Redesigning an antibody Fv against a STAS domain

The target, a STAS domain-containing protein from Fibrobacter sp., poses a problem of mixed chemistry. One helix presents long, mostly basic or polar side chains, while a neighbouring helix offers a histidine and tyrosine rings. A binder has to accommodate charged groups and aromatic surface side by side.

Target sequence: MSEVDNLALEVTLKNSEDTPLLELTGRIVDADVKKFQRRIEQLYKKKHQQIVVDVSHATFMDSHGLGTIVYYHTLMQKEKRVLVILNANPDRASYLNRLFELTNLDKVLKIVQHL

Starting Fv: VH: QVQLQESGPGLVKPSETLSLTCTVSGGSINEMLIDWGWIRQPPGKGLEWIGSIELFRVTYYNPSLKSRVTISVDTSKNQFSLKMNSMTAADTAVYYCARLDDSGDDDDLSDGLGYFDYWGQGTLVTVSS VL: QSALTQPPSVSGAPGQRVAISCTGSSANIGAGMLVHWYQQLPRTAPKLLIYGNSKRPSGVPDRFSGSQSGTSASLVITGLQPEDEADYFCQSLDSSGGTIVFGTGTKVTVL

Predicted structure:
Amino acid sequence: MSEVDNLALEVTLKNSEDTPLLELTGRIVDADVKKFQRRIEQLYKKKHQQIVVDVSHATFMDSHGLGTIVYYHTLMQKEKRVLVILNANPDRASYLNRLFELTNLDKVLKIVQHL
Amino acid sequence: QVQLQESGPGLVKPSETLSLTCTVSGGSINEMLIDWGWIRQPPGKGLEWIGSIELFRVTYYNPSLKSRVTISVDTSKNQFSLKMNSMTAADTAVYYCARLDDSGDDDDLSDGLGYFDYWGQGTLVTVSS
Amino acid sequence: QSALTQPPSVSGAPGQRVAISCTGSSANIGAGMLVHWYQQLPRTAPKLLIYGNSKRPSGVPDRFSGSQSGTSASLVITGLQPEDEADYFCQSLDSSGGTIVFGTGTKVTVL
């Protein structure tokens, strides 16, 4: 496992006025998933019509992290709001590309390579 | 109004398993960033967090207790439970269940918001032969 | 699990000001983790008194105030009243965000 694969999760908010973007860098696992949950909940409460979650620099995501994405996708869809997953990583064999494919979440979530 | 009530035995024999249940009323147990916790207080001493469980059933345990603690949820009864194995006299304490609010204010982007806003009344558990 | 350090006791006469320190480390308060405070009256459950360093829940009088600086926090009670005689606990999280730490507790005595 490379040193990049072991980075603790960093959550960065960008583009906060029009379409907020949460950039996830590193491993989305265990207690660190709460960092992501707190930030997306705060944006969800502000009633943004669109929220972008950028996983391009995420190296791993456990079922807790996936469950969080699905939870907000479902809530926002019911409210006619959009959760967009940005995954600009071109490596189709990357962990996250394979994870979305194996779980069939690439057929449910709005996953884009560029905005 | 959220209310919590502990139930379970007040006396446990050494080496046996404590089993406590907390019944939640006035709110759903299934809420994002609302966790459900167990805290204990030995007579005349301070508060010790035992563990918490969150919406996706991920558990967080005090490292000193982790090997013998299990926290679980029964959604159909709106309850969560504590099991603690291998009880000793040192485990004699008042056991509280509490709601851990980690959702924060709209303007608060700080990590580590978690505070206990609603507590049960507590139940004394004595470990004795 | 590390405890946050509090003085074992403080005292004051009615109307006076008392302050309770809560000393942590770079692993909790010093890492930007918020501090919360609980009041525990005799033979009762703890009750949330201050959250998010300085915010008061509805129903808590404004004579209770909290602050944080560096690796420490402080609870101040002004206009001390007989019903303030209780144990007070601070609480925070460690830097991982998953481990709860309580303070050692402070008994406030009203003279």

All structures and binding effects described here come from computation, not from measurement. H: marks the antibody's heavy chain and L: its light chain, while unprefixed residues belong to the target. Numbering is sequential along each chain rather than following an antibody scheme.

The starting interface is built by the heavy chain. In CDR-H1, H:Met32 lies against Gln37, Tyr71 and Tyr72, H:Leu33 rests on Gln37, Arg38 and Glu41, and H:Asp35 pairs with Lys34. CDR-H2 covers His64 through Tyr71, and the acidic CDR-H3 runs along the helix from Lys34 to Lys45. Each variant is made from, and compared with, the best design so far.

1. Changing H:tyrosine 60 to glutamine in CDR-H2 leaves predicted binding about the same. The ring lies against Ala31 and Lys34, whereas glutamine finds no lasting partner. The binder resettles, giving H:Met32 new contacts with Thr68 and the Tyr71 region but losing others, including the hydrogen bond from H:Glu54 to His64. Gains and losses may cancel, and the starting design stays.

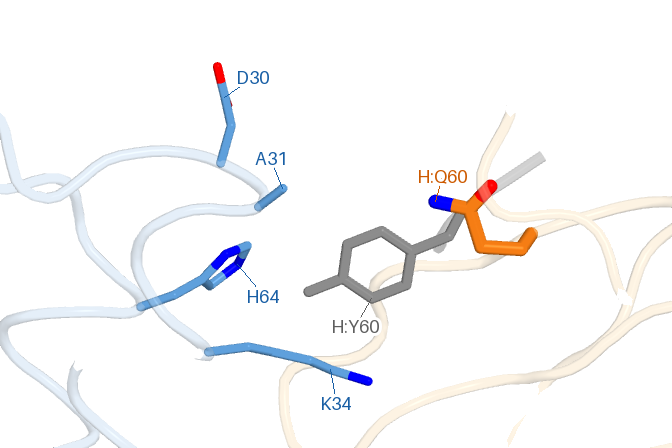
H:tyrosine 60 to glutamine near Asp30, Ala31, Lys34 and His64, with the old side chain gray, the new one orange and target residues blue. Only one of the repeated predictions is pictured each time, with dashes for its possible hydrogen bonds; only those that persist from model to model count as bonds in the text.

2. Together, H:aspartate 102 to arginine and H:glycine 104 to glutamate in CDR-H3 are predicted to weaken binding. The aspartate's salt bridges to Lys34 and Arg38 give way to a positive charge beside Lys34, and position 104 loses its backbone hydrogen bond to Lys45. The binder moves, and H:Asp35 also lets go of Lys34. Repulsion is a likely cause, though the substitutions cannot be separated here.

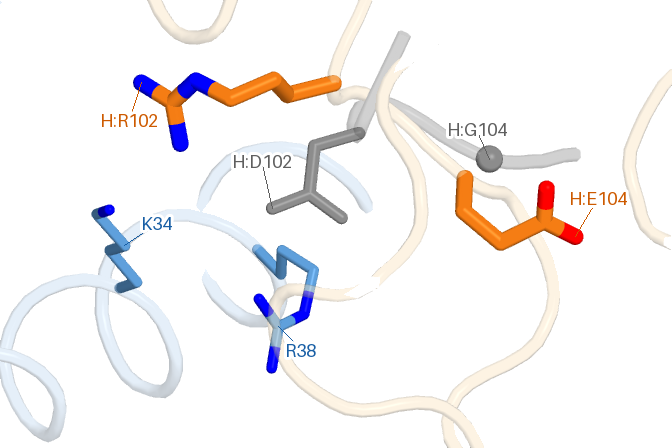
H:aspartate 102 to arginine and H:glycine 104 to glutamate, with Lys34 and Arg38.

3. With H:leucine 113 to methionine, the modelled interaction is essentially unchanged. Either side chain only grazes Arg38, so this CDR-H3 position appears too peripheral for such a mild exchange to matter.

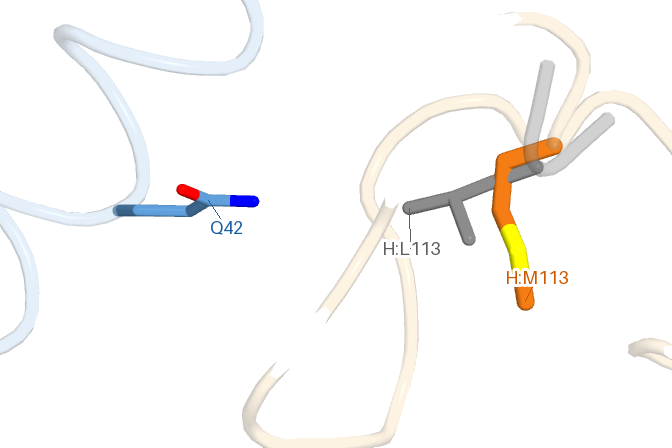
H:leucine 113 to methionine, with Gln42.

4. Combining H:leucine 55 to tyrosine with H:aspartate 108 to asparagine is predicted to strengthen binding. In CDR-H2, the tyrosine takes over leucine's contact with Tyr71, plausibly a favorable meeting of rings, and H:Met32 gains a backbone hydrogen bond to that same residue. In CDR-H3, position 108 gives up its backbone hydrogen bond to Gln42. Also lost are the contacts of H:Glu54 and H:Val58 with His64, and of H:Phe56 with Tyr71. Neither substitution can be credited alone, and both are carried forward.

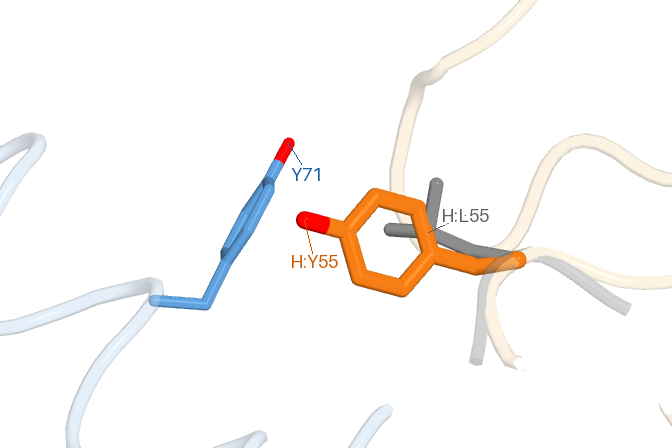
H:leucine 55 to tyrosine, with Tyr71.

5. The modelled interaction gets much weaker with H:glutamate 54 to tryptophan. The glutamate in CDR-H2 lies along Lys34, while the indole spreads over Val33, Lys34, Gln37 and His64. Meanwhile H:Met32 loses its backbone hydrogen bond to Tyr71 and its contact with Tyr72. The wider footprint probably cannot repay that disturbance and the removal of an acid beside a lysine.

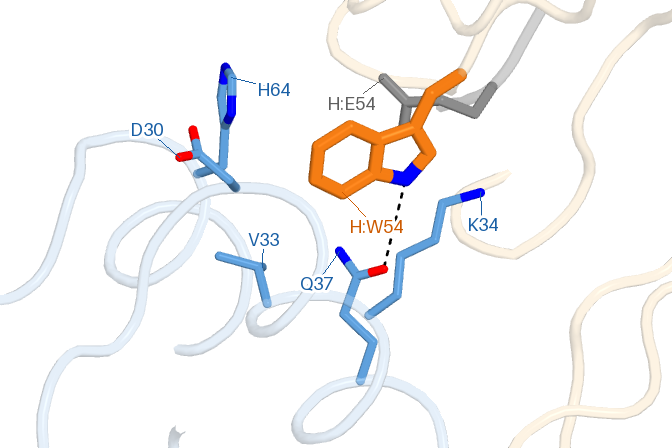
H:glutamate 54 to tryptophan, with Asp30, Val33, Lys34, Gln37 and His64.

6. Substituting H:serine 110 to tyrosine makes no appreciable difference to predicted binding. This CDR-H3 serine just brushes Arg38, and the tyrosine settles on nothing in the target, so the added ring seems to go unused.

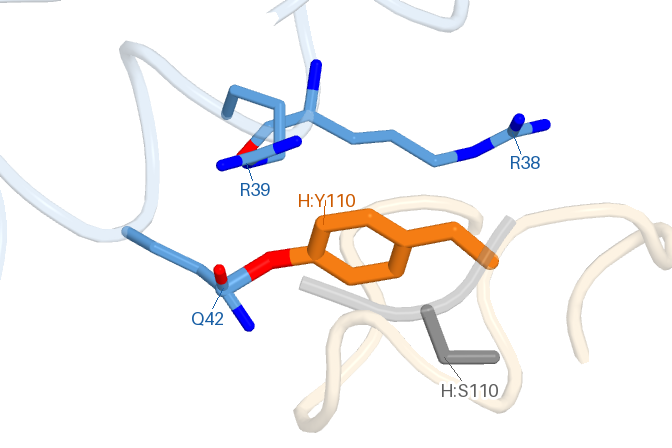
H:serine 110 to tyrosine, with Arg38, Arg39 and Gln42.

7. H:leucine 113 to methionine, now in the background of variant 4, again leaves the modelled interaction about level. Leucine's faint contact with Arg38 disappears at no evident cost.

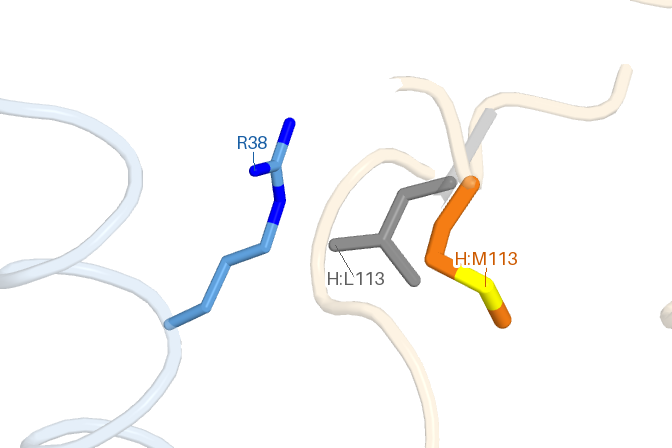
H:leucine 113 to methionine, with Arg38.

8. Predicted binding holds steady with H:tyrosine 60 to phenylalanine. By now the tyrosine only skims Lys34, and phenylalanine makes no persistent contact. Taken with variant 1, this suggests that neither the hydroxyl nor the ring is essential.

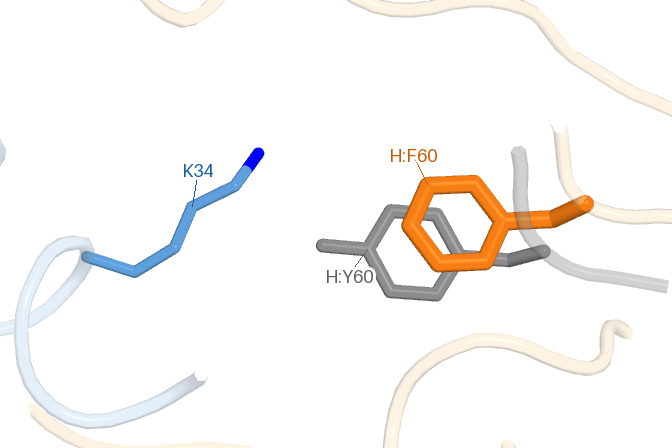
H:tyrosine 60 to phenylalanine, with Lys34.

9. Trimming H:leucine 113 to alanine is predicted neither to improve nor to impair binding. Most of the side chain goes, and with it the marginal touch on Arg38, which suggests that the target gains little from bulk here.

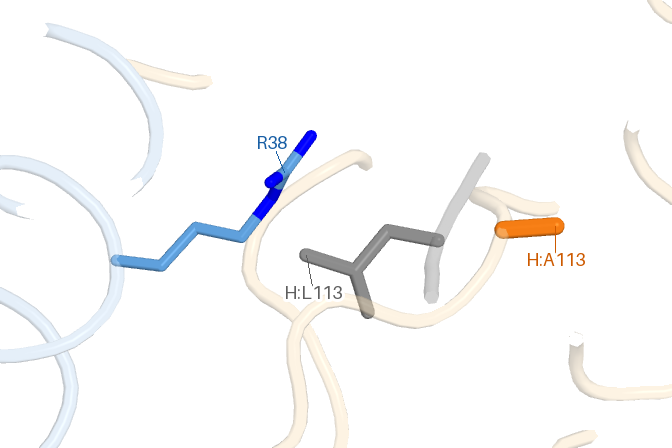
H:leucine 113 to alanine, with Arg38.

10. H:leucine 33 to phenylalanine is predicted to impair binding severely. Leucine nestles among Gln37, Arg38 and Glu41, where it can meet the aliphatic parts of those polar side chains. With phenylalanine, the binder can no longer be placed reliably. The space may suit leucine's particular shape, although no specific clash can be identified from so uncertain a structure.

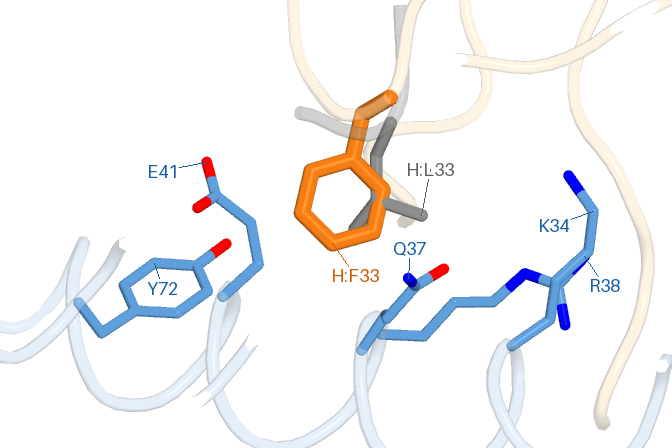
H:leucine 33 to phenylalanine, with Lys34, Gln37, Arg38, Glu41 and Tyr72.

11. The modelled interaction gets stronger with H:aspartate 111 to tryptophan in CDR-H3. The aspartate contacts Lys35 and makes a backbone hydrogen bond to Arg38, yet the tryptophan only brushes Arg38, and the salt bridge from H:Asp35 to Lys34 is lost. These contacts do not explain the gain, and an effect on the loop's conformation is only a possibility. The tryptophan joins H:Tyr55 and H:Asn108 in the best design so far.

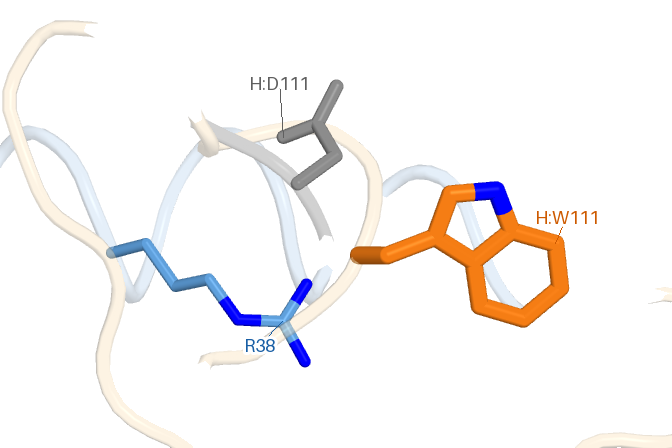
H:aspartate 111 to tryptophan, with Arg38 and the old binder laid onto the new pose.

12. Changing H:glycine 104 to aspartate is predicted to weaken binding. Light contacts with Arg38 and Gln42 become equally light ones with Gln42 and Lys45, with no salt bridge to the lysine. H:Asp35 regains Lys34 and H:Ser103 hydrogen bonds to Lys45, so lost contacts are not an obvious cause. The loop may need glycine's backbone freedom, which would also fit variant 2.

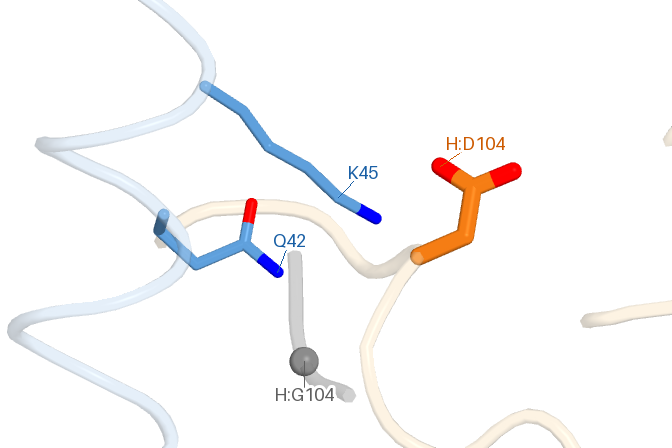
H:glycine 104 to aspartate, with Gln42, Lys45 and the old binder laid onto the new pose.

13. Pairing H:leucine 33 to arginine with H:serine 110 to alanine makes the modelled interaction far weaker. Arginine forms a salt bridge with Glu41 and a hydrogen bond with Tyr71, but abandons leucine's contacts with Gln37 and Arg38. Position 110 loses the backbone hydrogen bond it now makes to Arg38, while H:Ser103 gains a bond to Lys45. Given variants 6 and 10, losing leucine's fit is the likelier cause, though the alanine may contribute.

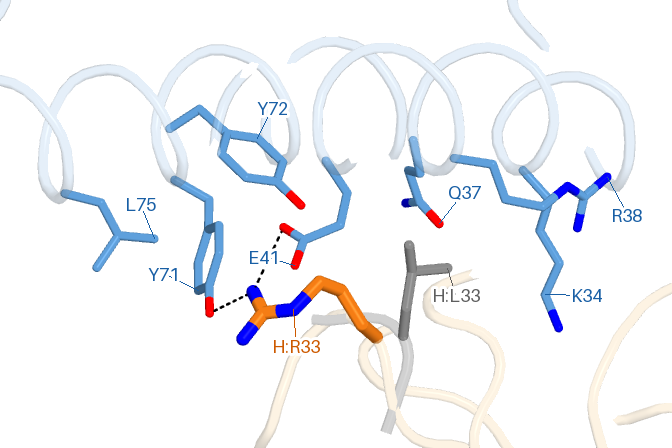
H:leucine 33 to arginine, with Lys34, Gln37, Arg38, Glu41, Tyr71, Tyr72 and Leu75.

14. H:methionine 32 to threonine, made with H:leucine 109 to tyrosine, is predicted to impair binding greatly. The methionine spans both helices, touching Gln37, Thr68, Tyr71 and Tyr72, while the leucine lies on Arg38 and Arg39 and hydrogen bonds to Arg38 through its backbone. The variant has no dependable binding orientation. Threonine may be too short, or tyrosine too bulky, or both.

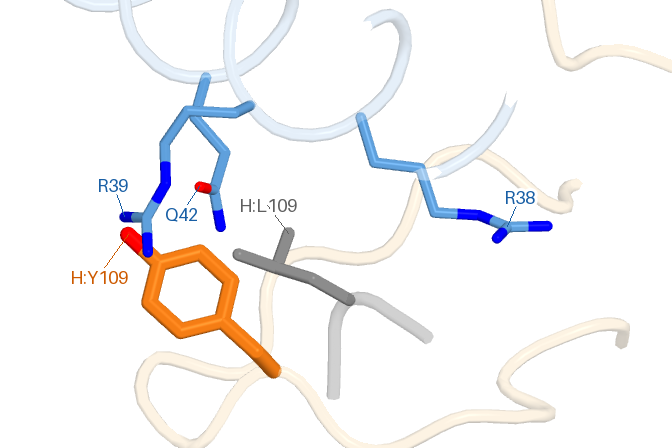
H:leucine 109 to tyrosine, with Arg38, Arg39 and Gln42, the variant laid onto the earlier design's pose.

15. A large predicted weakening follows H:glutamate 54 to aspartate together with H:aspartate 105 to isoleucine. The glutamate now forms a salt bridge with Lys34, which the shorter aspartate fails to keep. Isoleucine preserves the backbone hydrogen bond from position 105 to Gln42, but CDR-H3 rearranges its contacts: H:Ser103 engages Glu41 and Lys45, H:Asp102 loses its backbone bond to Arg38, and H:Leu109 leaves Arg39. Reach may matter as much as charge at position 54, although the isoleucine could share the blame.

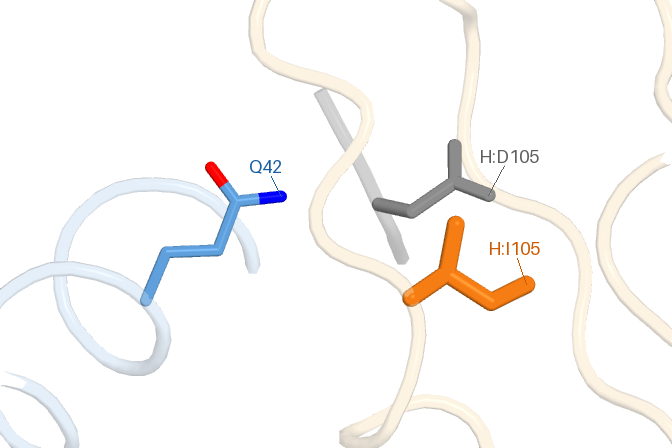
H:aspartate 105 to isoleucine, with Gln42.

16. With H:glycine 112 to tyrosine, the modelled interaction gets weaker. Both residues only skirt Arg38, and the H:Asp35 salt bridge to Lys34 returns, so the contacts leave the decline unexplained. A large side chain may restrict CDR-H3 while adding little against the target.

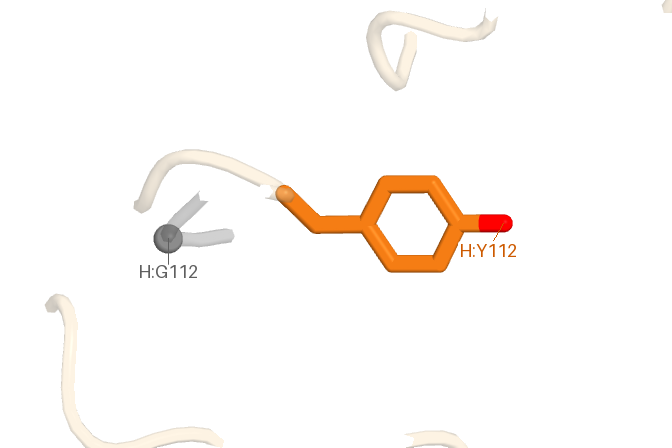
H:glycine 112 to tyrosine, with the old binder laid onto the new pose and no target residue close enough to be drawn.

17. Combining H:glutamate 54 to serine with H:tyrosine 60 to threonine is predicted to weaken binding sharply. The acid that pairs with Lys34 and the ring that skims it are both removed, and the binder's placement becomes uncertain. Since position 60 tolerates other replacements, losing the glutamate is the more probable cause, in keeping with variants 5 and 15.

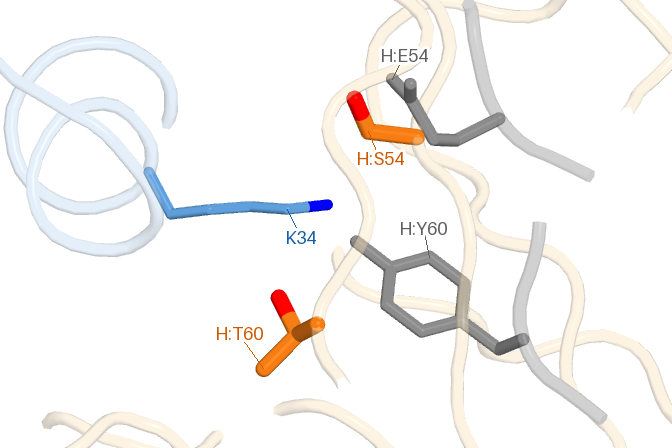
H:glutamate 54 to serine and H:tyrosine 60 to threonine, with Lys34.

The best design overall is variant 11, which carries H:Tyr55, H:Asn108 and H:Trp111. It is predicted to bind more strongly than the starting Fv, and its interface is modelled with confidence.

Final Fv: VH: QVQLQESGPGLVKPSETLSLTCTVSGGSINEMLIDWGWIRQPPGKGLEWIGSIEYFRVTYYNPSLKSRVTISVDTSKNQFSLKMNSMTAADTAVYYCARLDDSGDDDNLSWGLGYFDYWGQGTLVTVSS VL: QSALTQPPSVSGAPGQRVAISCTGSSANIGAGMLVHWYQQLPRTAPKLLIYGNSKRPSGVPDRFSGSQSGTSASLVITGLQPEDEADYFCQSLDSSGGTIVFGTGTKVTVL

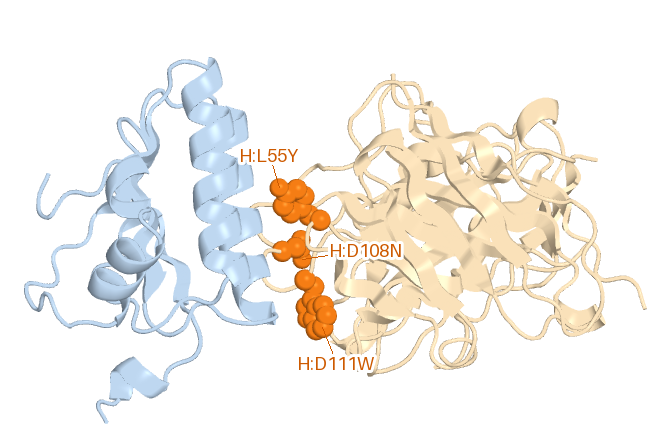
The whole final complex, with the target pale blue, the binder pale orange and the side chains that differ from the start as orange spheres.

For this target, the predictions favor acids that reach the basic residues, alongside closely fitted nonpolar side chains. Lys34 is met by the long H:Glu54 and by H:Asp102, which also pairs with Arg38. H:Leu33 fits among Gln37, Arg38 and Glu41, the flexible H:Met32 spans the two helices, and H:Leu109 covers Arg38 and Arg39. The rings of H:Tyr55 and H:Phe56 lie against Tyr71 and against His64 and Gly67, respectively. CDR-H3 adds backbone hydrogen bonds to Arg38 and hydrogen bonds from H:Asp105 and H:Asp106 to Gln42. Tryptophan is favored at H:111 despite little direct contact, while H:60 and H:113 tolerate the replacements tried.

The predictions argue against replacing H:Leu33 or H:Glu54, or putting side chains on H:Gly104 and H:Gly112. With less certainty, because the evidence comes from paired substitutions, they also discourage positive charge beside Lys34 and shortening H:Met32 while enlarging H:Leu109. An extra salt bridge or a broader footprint does not by itself improve predicted binding at this site.